Nanobody variants against a Ferroplasma MaoC family dehydratase

The target is a MaoC family dehydratase from Ferroplasma.

Target sequence: MNKTIVVTGSRTITEADIIMFAGISGDTHPATTNREYAANTSINGKIIAHGLLVISVSEGLFVMTNYYDWERIPLVTLGFENVRFPNPVFQGDTIHSEISIVSTRNSRSQKDKKVIVFHVEVKNQKGDTVCEYDHPLLVEVEEK

Starting nanobody, numbered sequentially along the chain: EVQLVESGGGLVQAGGSLRLSCVASGIDISDHLLAWYRQPPGNERDWVATILLVLKHYADSVKGRFTVSRDNAKNTLYLQMNSLEPEDTATYYCWDYQADIWGQGTLVTVSS

Folding the sequences together gives this model.
Amino acid sequence: MNKTIVVTGSRTITEADIIMFAGISGDTHPATTNREYAANTSINGKIIAHGLLVISVSEGLFVMTNYYDWERIPLVTLGFENVRFPNPVFQGDTIHSEISIVSTRNSRSQKDKKVIVFHVEVKNQKGDTVCEYDHPLLVEVEEK
Amino acid sequence: EVQLVESGGGLVQAGGSLRLSCVASGIDISDHLLAWYRQPPGNERDWVATILLVLKHYADSVKGRFTVSRDNAKNTLYLQMNSLEPEDTATYYCWDYQADIWGQGTLVTVSS
Repeated sequence: MNKTIVVTGSRTITEADIIMFAGISGDTHPATTNREYAANTSINGKIIAHGLLVISVSEGLFVMTNYYDWERIPLVTLGFENVRFPNPVFQGDTIHSEISIVSTRNSRSQKDKKVIVFHVEVKNQKGDTVCEYDHPLLVEVEEK
Repeated sequence: EVQLVESGGGLVQAGGSLRLSCVASGIDISDHLLAWYRQPPGNERDWVATILLVLKHYADSVKGRFTVSRDNAKNTLYLQMNSLEPEDTATYYCWDYQADIWGQGTLVTVSS
């Protein structure tokens, strides 16, 4: 439907990343922290990444594109909407994002700004979609 | 009828400057994602620059030399090209993401 405007760089999600995220988030579900548990319950026997870790990494990949220049034009995240995780991310998977635009709308409270809703589709090394969401950002209409 | 029409191309000496225009009719482009592409002779169409509201993004090959801008009152997209090099020789096209339409192109030739 919507054409891709930018393809991000890629990043490998390691078990170390997952363990650190479990520590910082407090979400220590054994599928993310216990290799024996994962071996008996995961479809490929590997530790799986938290969905929120995948979103967090995907946001970092978007920032690294310099598509929005936070040093010169601040962008304000308004939300993450319609979040889906069609396929899991396992330790050792490499992910990247393909970004498109869903819509542009007026800001309800700030006349000099608009809301751009980006669609972010996160894919693994096999081309499978592992996460997707809409990402509304508040953007200046004109430079001041 | 929705149209994009480029103009401003021509022959210019290396080191020179040129400003391209892309006039839109039949649509309001003020909050659209707009882009410039170029097609060097015998090559594929390459992305040059994108503008969306205040957001601007450039190909590495043109950063610091080219500036994209928009005049909403004139419904016109611009590309200011400075420090032109022979490698910038191409037909330049504008594109509107939301409408998925292209202009007809304007030829830029940079001579040494």

Every structure and binding outcome here comes from computation, not from measurement.

Variant 1. L33K changes a binder CDR1 leucine that rests against target I5 and I101. Its predicted effect on binding is strongly unfavorable. No reliable bound arrangement emerges, plausibly because a charged side chain is costly to bury against two isoleucines. The starting design remains the parent sequence.

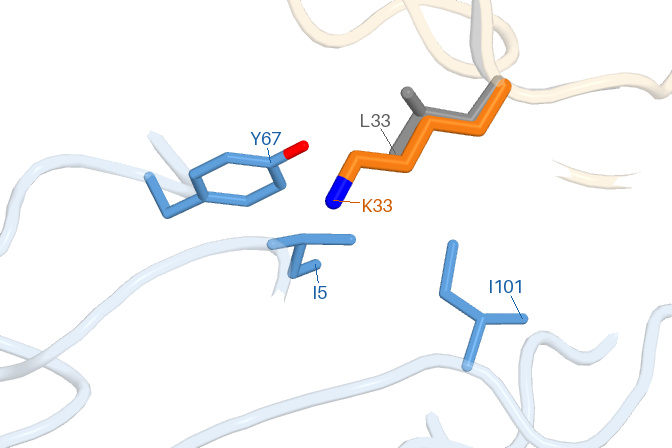
L33K laid onto the parent's pose, with the old side chain in gray, the new one in orange and target I5, Y67 and I101 in blue. Throughout, dashed lines are the polar contacts of just the one model drawn; some don't hold up in repeat predictions, and the text doesn't count them.

Variant 2. D31L replaces a CDR1 aspartate that lies against target T104 and K114 and forms a salt bridge with the lysine. The calculation suggests much poorer binding to the target. The binder cannot be placed with confidence. Leucine is close to aspartate in size and shape, so the missing charge is the likely cause, and D31 stays.

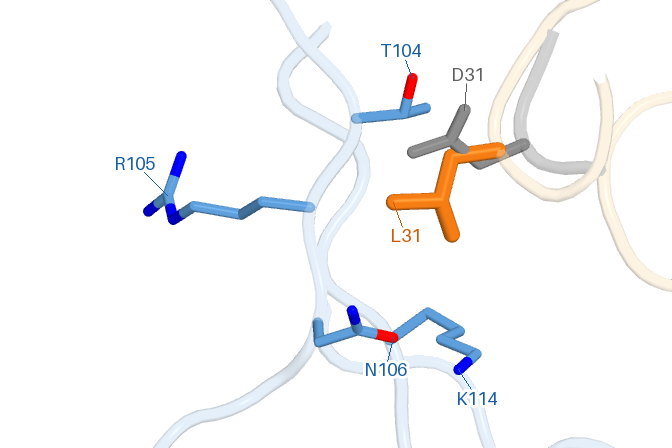
D31L beside target T104, R105, N106 and K114.

Variant 3. L55P alters a CDR2 leucine in contact with target Y68, L75 and V139. The binder bearing it falls far behind the parent sequence in predicted binding. Its position on the target is uncertain. Proline shortens the hydrophobic reach and restricts the backbone, either of which could upset the loop, and the mutation is dropped.

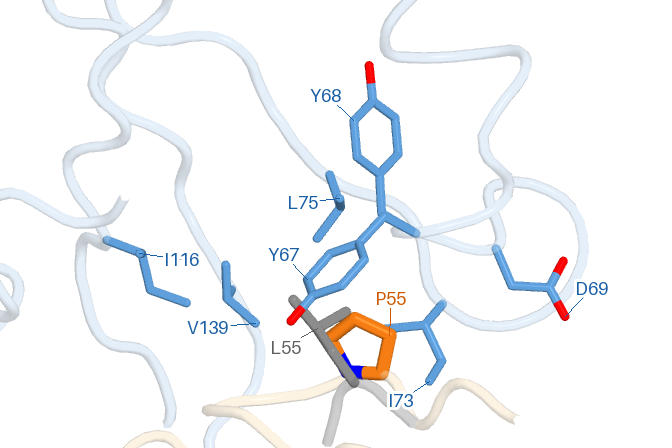
L55P laid onto the parent's pose, near target Y68, L75, I116 and V139.

Variant 4. L33D puts an acid in place of the binder leucine that meets target I5 and I101. With this mutation, the complex is expected to be far less stable. No dependable pose is found. Charges of both signs now fare badly here, which suggests that this patch needs a nonpolar partner, and L33 is retained.

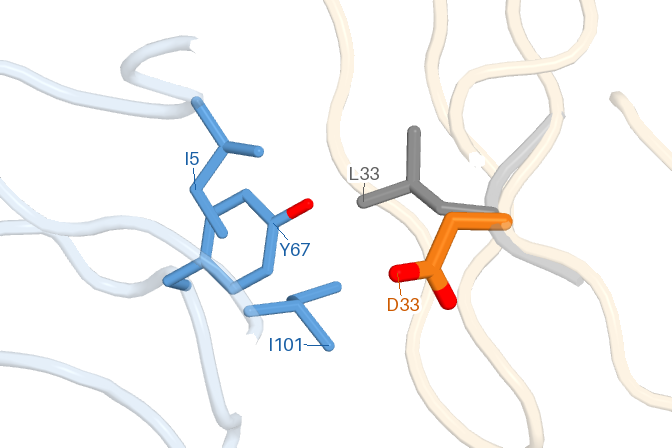
L33D laid onto the parent's pose, with target I5, Y67 and I101.

Variant 5. D31Q swaps the binder aspartate next to target T104 and K114 for a neutral amide. Modeling suggests that it greatly loosens binding compared with the parent sequence. The new contacts cannot be read reliably. Glutamine can hydrogen bond but cannot form a salt bridge, so polarity alone seems insufficient. The parent sequence is unchanged.

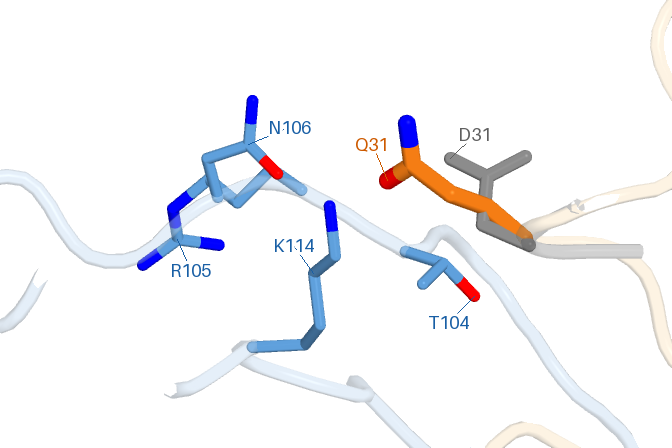
D31Q with target T104, R105, N106 and K114.

Variant 6. L52I, K56R and H57M change CDR2 together. In the parent sequence, L52 touches target I116 and F118, K56 only grazes target E143, and H57 leans on target Y67 while hydrogen bonding to the backbone of target T65. Incorporating all three is predicted to boost affinity greatly, and this variant becomes the parent sequence. I52 keeps target I116, R56 forms a salt bridge with target E143, and M57 settles against target V6, F62 and T65. The pose shifts: binder Y37 hydrogen bonds to the backbone of target T4, and binder W47 lies against target I5 and bonds to its backbone. Binder D31 loses its packing against target T104 and K114 but keeps the salt bridge, and binder Y97 loses its bond to the backbone of target K3. Both the methionine's nonpolar contacts and the new charge pair could help, but this variant cannot separate the mutations.

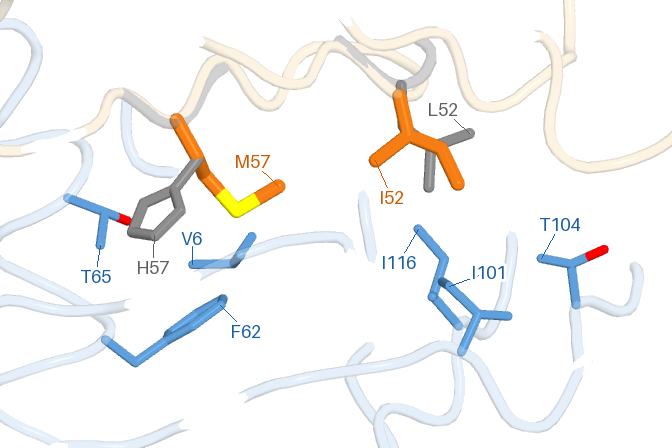
H57M and L52I, with the old binder laid onto the new pose, among target V6, F62, T65, I101, T104 and I116.

Variant 7. L53M, V54H and Y97V span CDR2 and CDR3. Binder L53 contacts target K114, I116, V139 and V141, binder V54 lies along target E140, E142 and E143, and binder Y97 meets target M1 and I101. The computed effect on binding is strongly unfavorable. With no trustworthy pose, the contacts cannot show which mutation is responsible, and none is carried forward.

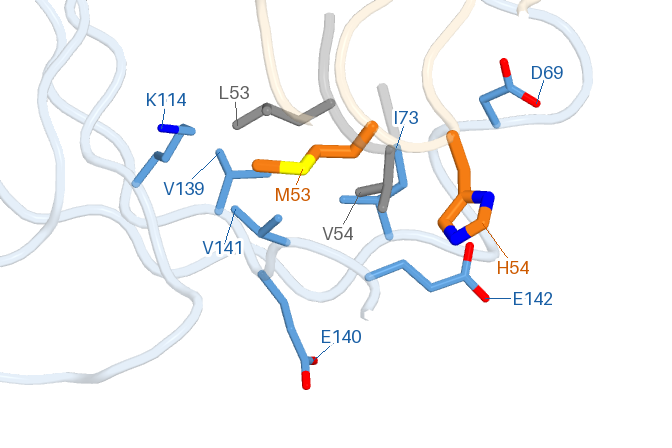
L53M and V54H near target I73, K114, V139, E140, V141 and E142.

Variant 8. T50L, V54P and Y58K all fall in CDR2. Binder T50 hydrogen bonds to the backbone of target I5, binder V54 touches target E140, E142 and E143, and binder Y58 shares a backbone hydrogen bond with target T65. The calculation points to much poorer binding. The complex takes no well-defined arrangement. Proline may distort the loop, though either other mutation could contribute, and the parent sequence stands.

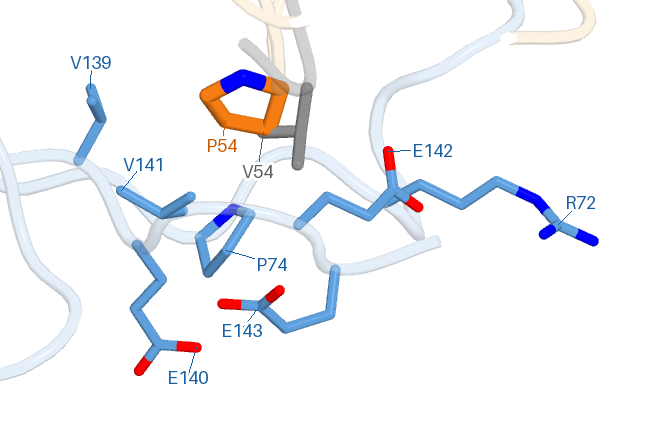
V54P beside target R72, P74 and V139 through E143.

Variant 9. T50L alone replaces the binder threonine that bonds to the backbone of target I5. This variant underperforms the parent sequence in predicted binding, less severely than variant 8. L50 rests on target I5 without the hydrogen bond, and binder Y97 also reaches that residue. The bond from binder Y37 to target T4 disappears, as do the contacts of binder L53 with target I116 and binder L55 with target V139. The larger leucine may nudge neighboring contacts out of place, and it is not kept.

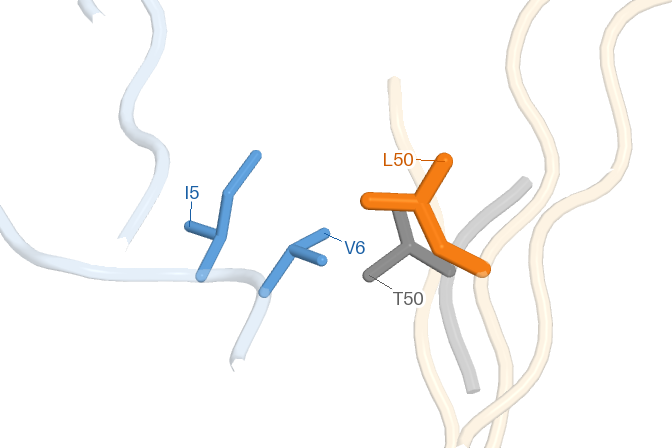
T50L with target I5 and V6.

Variant 10. D28N, V54A and M57H come together. Binder D28 has no persistent target contact, binder V54 touches target E140, E142 and E143, and binder M57 sits against target V6, F62 and T65. If the binder acquires these mutations, the complex is expected to be far less stable. N28 remains free of steady contacts, while A54 keeps the glutamates and adds target I73 and backbone bonds with target E140 and V141. H57 lies on target Y67. The pose shifts, adding contacts that include a salt bridge from binder R70 to target E142, but binder Y37 and W47 let go of target T4 and I5. Losing the methionine and these framework contacts may outweigh the gains, although no mutation is isolated. All three are dropped.

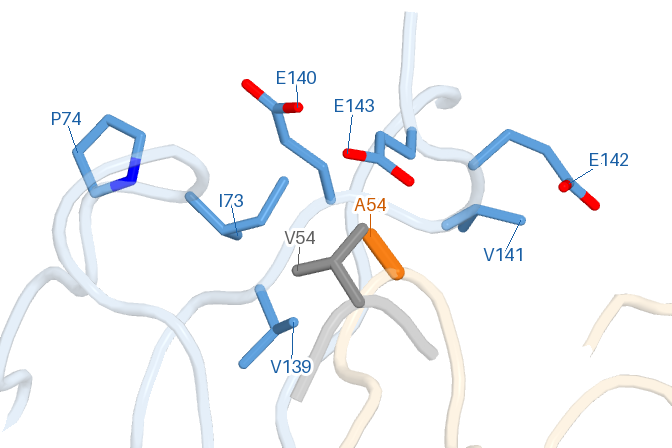
V54A among target I73, P74 and V139 through E143.

Variant 11. D31Y puts an aromatic ring where the binder aspartate pairs with target K114. Modeling suggests much looser binding than with the parent sequence. No convincing placement is found. Leucine, glutamine and tyrosine differ widely but all lack the negative charge, which strengthens the case for the salt bridge. D31 stays.

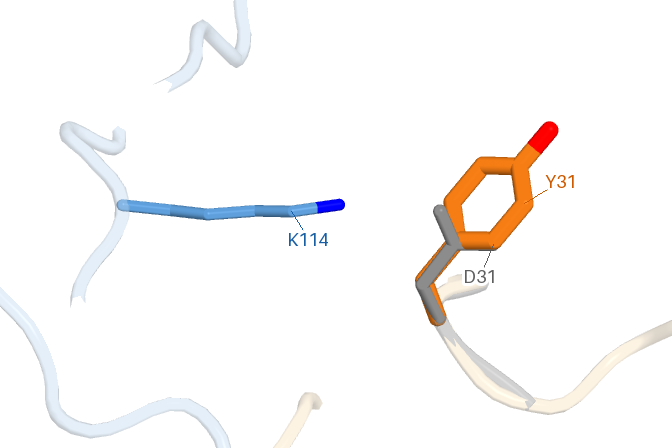
D31Y laid onto the parent's pose, next to target K114.

Variant 12. M57I exchanges the binder methionine on target V6, F62 and T65 for a branched hydrophobic residue. Incorporating it is predicted to reduce affinity sharply. I57 keeps target V6 and T65 but misses F62. Binder L55 loses target F118, while binder L53 and Y58 gain target E140 and Y67, respectively. The site seems to need methionine's length and flexibility as well as its nonpolar character, and M57 is retained.

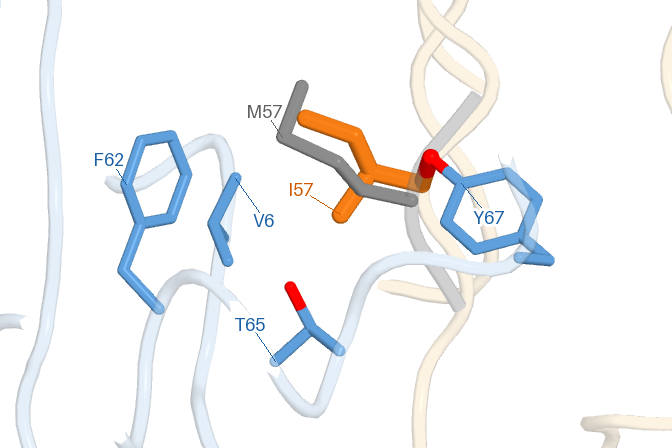
M57I with target V6, F62, T65 and Y67.

Variant 13. T50F, L55P and Y58E alter CDR2. Binder T50 and Y58 bond to the backbone of target I5 and T65, respectively, and binder L55 nestles against target L75, F118 and V139. The predicted effect on binding is strongly unfavorable. The pose is unresolved. L55P could be enough to explain this, given variant 3, but the bulky phenylalanine or the new acid may add to it. The parent sequence holds.

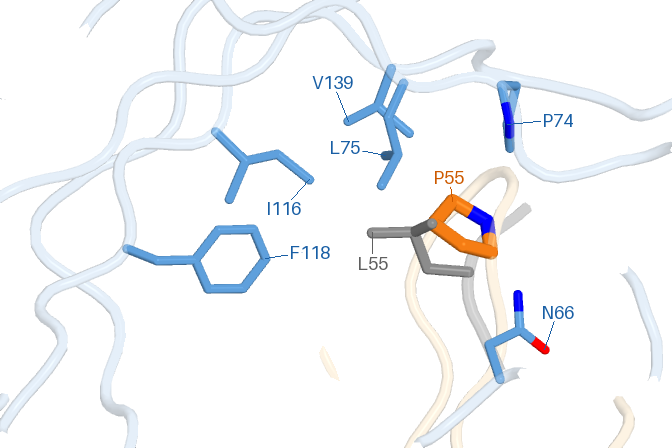
L55P laid onto the parent's pose, near target L75, I116, F118 and V139.

Variant 14. M57H alone restores the starting histidine in place of the binder methionine that meets target V6, F62 and T65. The resulting binder trails the parent sequence by a wide margin in computed binding. H57 touches target T65 and Y67 and again bonds to the backbone of target T65. The pose shifts, recovering earlier contacts of binder D31 and Y97 and giving up those of binder Y37 and W47 with target T4 and I5. This reversal suggests that methionine supports the newer pose and supplies much of the gain in variant 6. M57 stays.

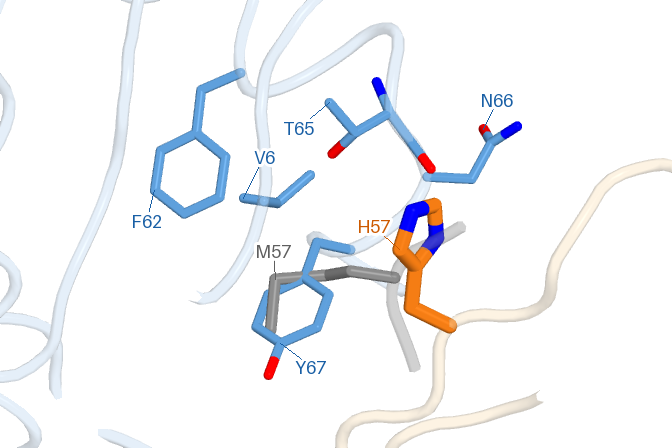
M57H beside target V6, F62, T65, N66 and Y67.

Variant 15. L53W enlarges the CDR2 residue that lies on target K114, I116, V139 and V141. With this mutation, the complex is expected to be more stable, and the variant becomes the parent sequence. W53 keeps those partners and extends to target T104 and V115, while binder Y58 gains target Y67. The broad indole ring probably covers this surface of the target's strands more fully than leucine does.

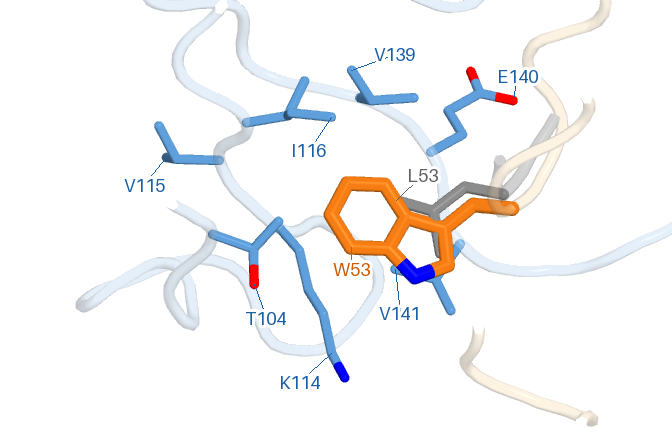
L53W among target T104, K114, V115, I116, V139, E140 and V141.

Variant 16. T50V replaces a hydroxyl with a methyl group on the binder residue that bonds to the backbone of target I5. The calculation suggests better binding to the target, and the mutation joins the parent sequence. V50 only brushes target I5 and V6. Binder W47 moves its hydrogen bond from the backbone of target I5 to that of V7 and gains target T65, while binder Y37 loses its bond to target T4 and binder L55 loses target L75. Valine's own contacts do not explain the gain. Unlike leucine, it preserves threonine's compact shape, which may let W47 settle more favorably, although the two are tested in different parent sequences.

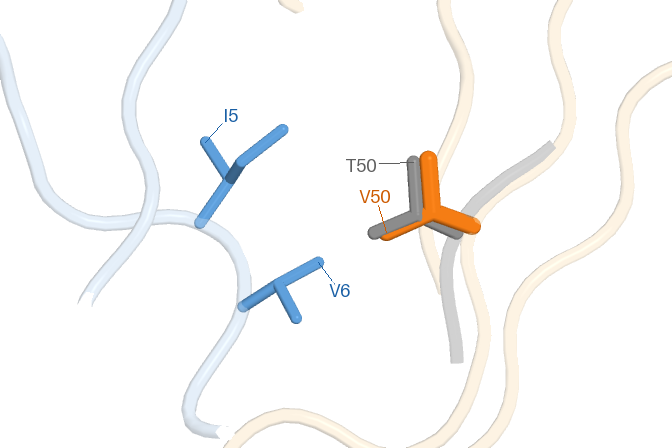
T50V with target I5 and V6.

The best design overall is variant 16, which carries T50V, L52I, L53W, K56R and H57M. Its interface is modeled with confidence, and its predicted binding is far better than that of the starting nanobody.

Final sequence: EVQLVESGGGLVQAGGSLRLSCVASGIDISDHLLAWYRQPPGNERDWVAVIIWVLRMYADSVKGRFTVSRDNAKNTLYLQMNSLEPEDTATYYCWDYQADIWGQGTLVTVSS

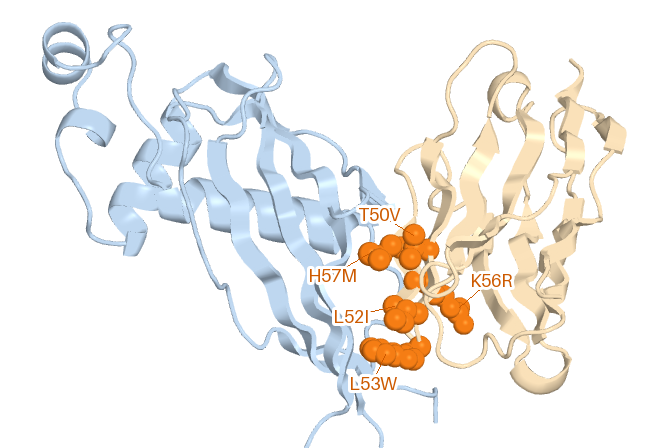
The whole final complex, with the target in pale blue, the binder in pale orange and the side chains that differ from the start as orange spheres.

Against this target, the predictions favor a largely hydrophobic interface centered on CDR2. The clearest preferences are a long, flexible methionine at binder position 57, which ends up against target V6, T65 and F118, and a broad tryptophan at 53 over target K114, I116, V139 and V141. Position 50 does best with a compact valine. In CDR1, the predictions favor a nonpolar leucine at 33 against target I5 and I101, and an acid at 31 paired with target K114.

Other contacts appear in the final model without separate evidence for the best side chain. Binder I52 and L55 meet target I116 and F118, binder R56 pairs with target E143, and binder V54, R56 and Y58 bond backbone to backbone with target E140, Y67 and T65, respectively. The binder's framework residues W47 and K63 and its CDR3 residues W95 and Y97 extend the interface.

The predictions argue against a charge at binder position 33, a neutral residue at 31, proline at 55, histidine or isoleucine at 57, and leucine's extra bulk at 50. Mutations at 54, 58 and 97 fare badly in combinations but are never tried alone, so their individual tolerance remains open.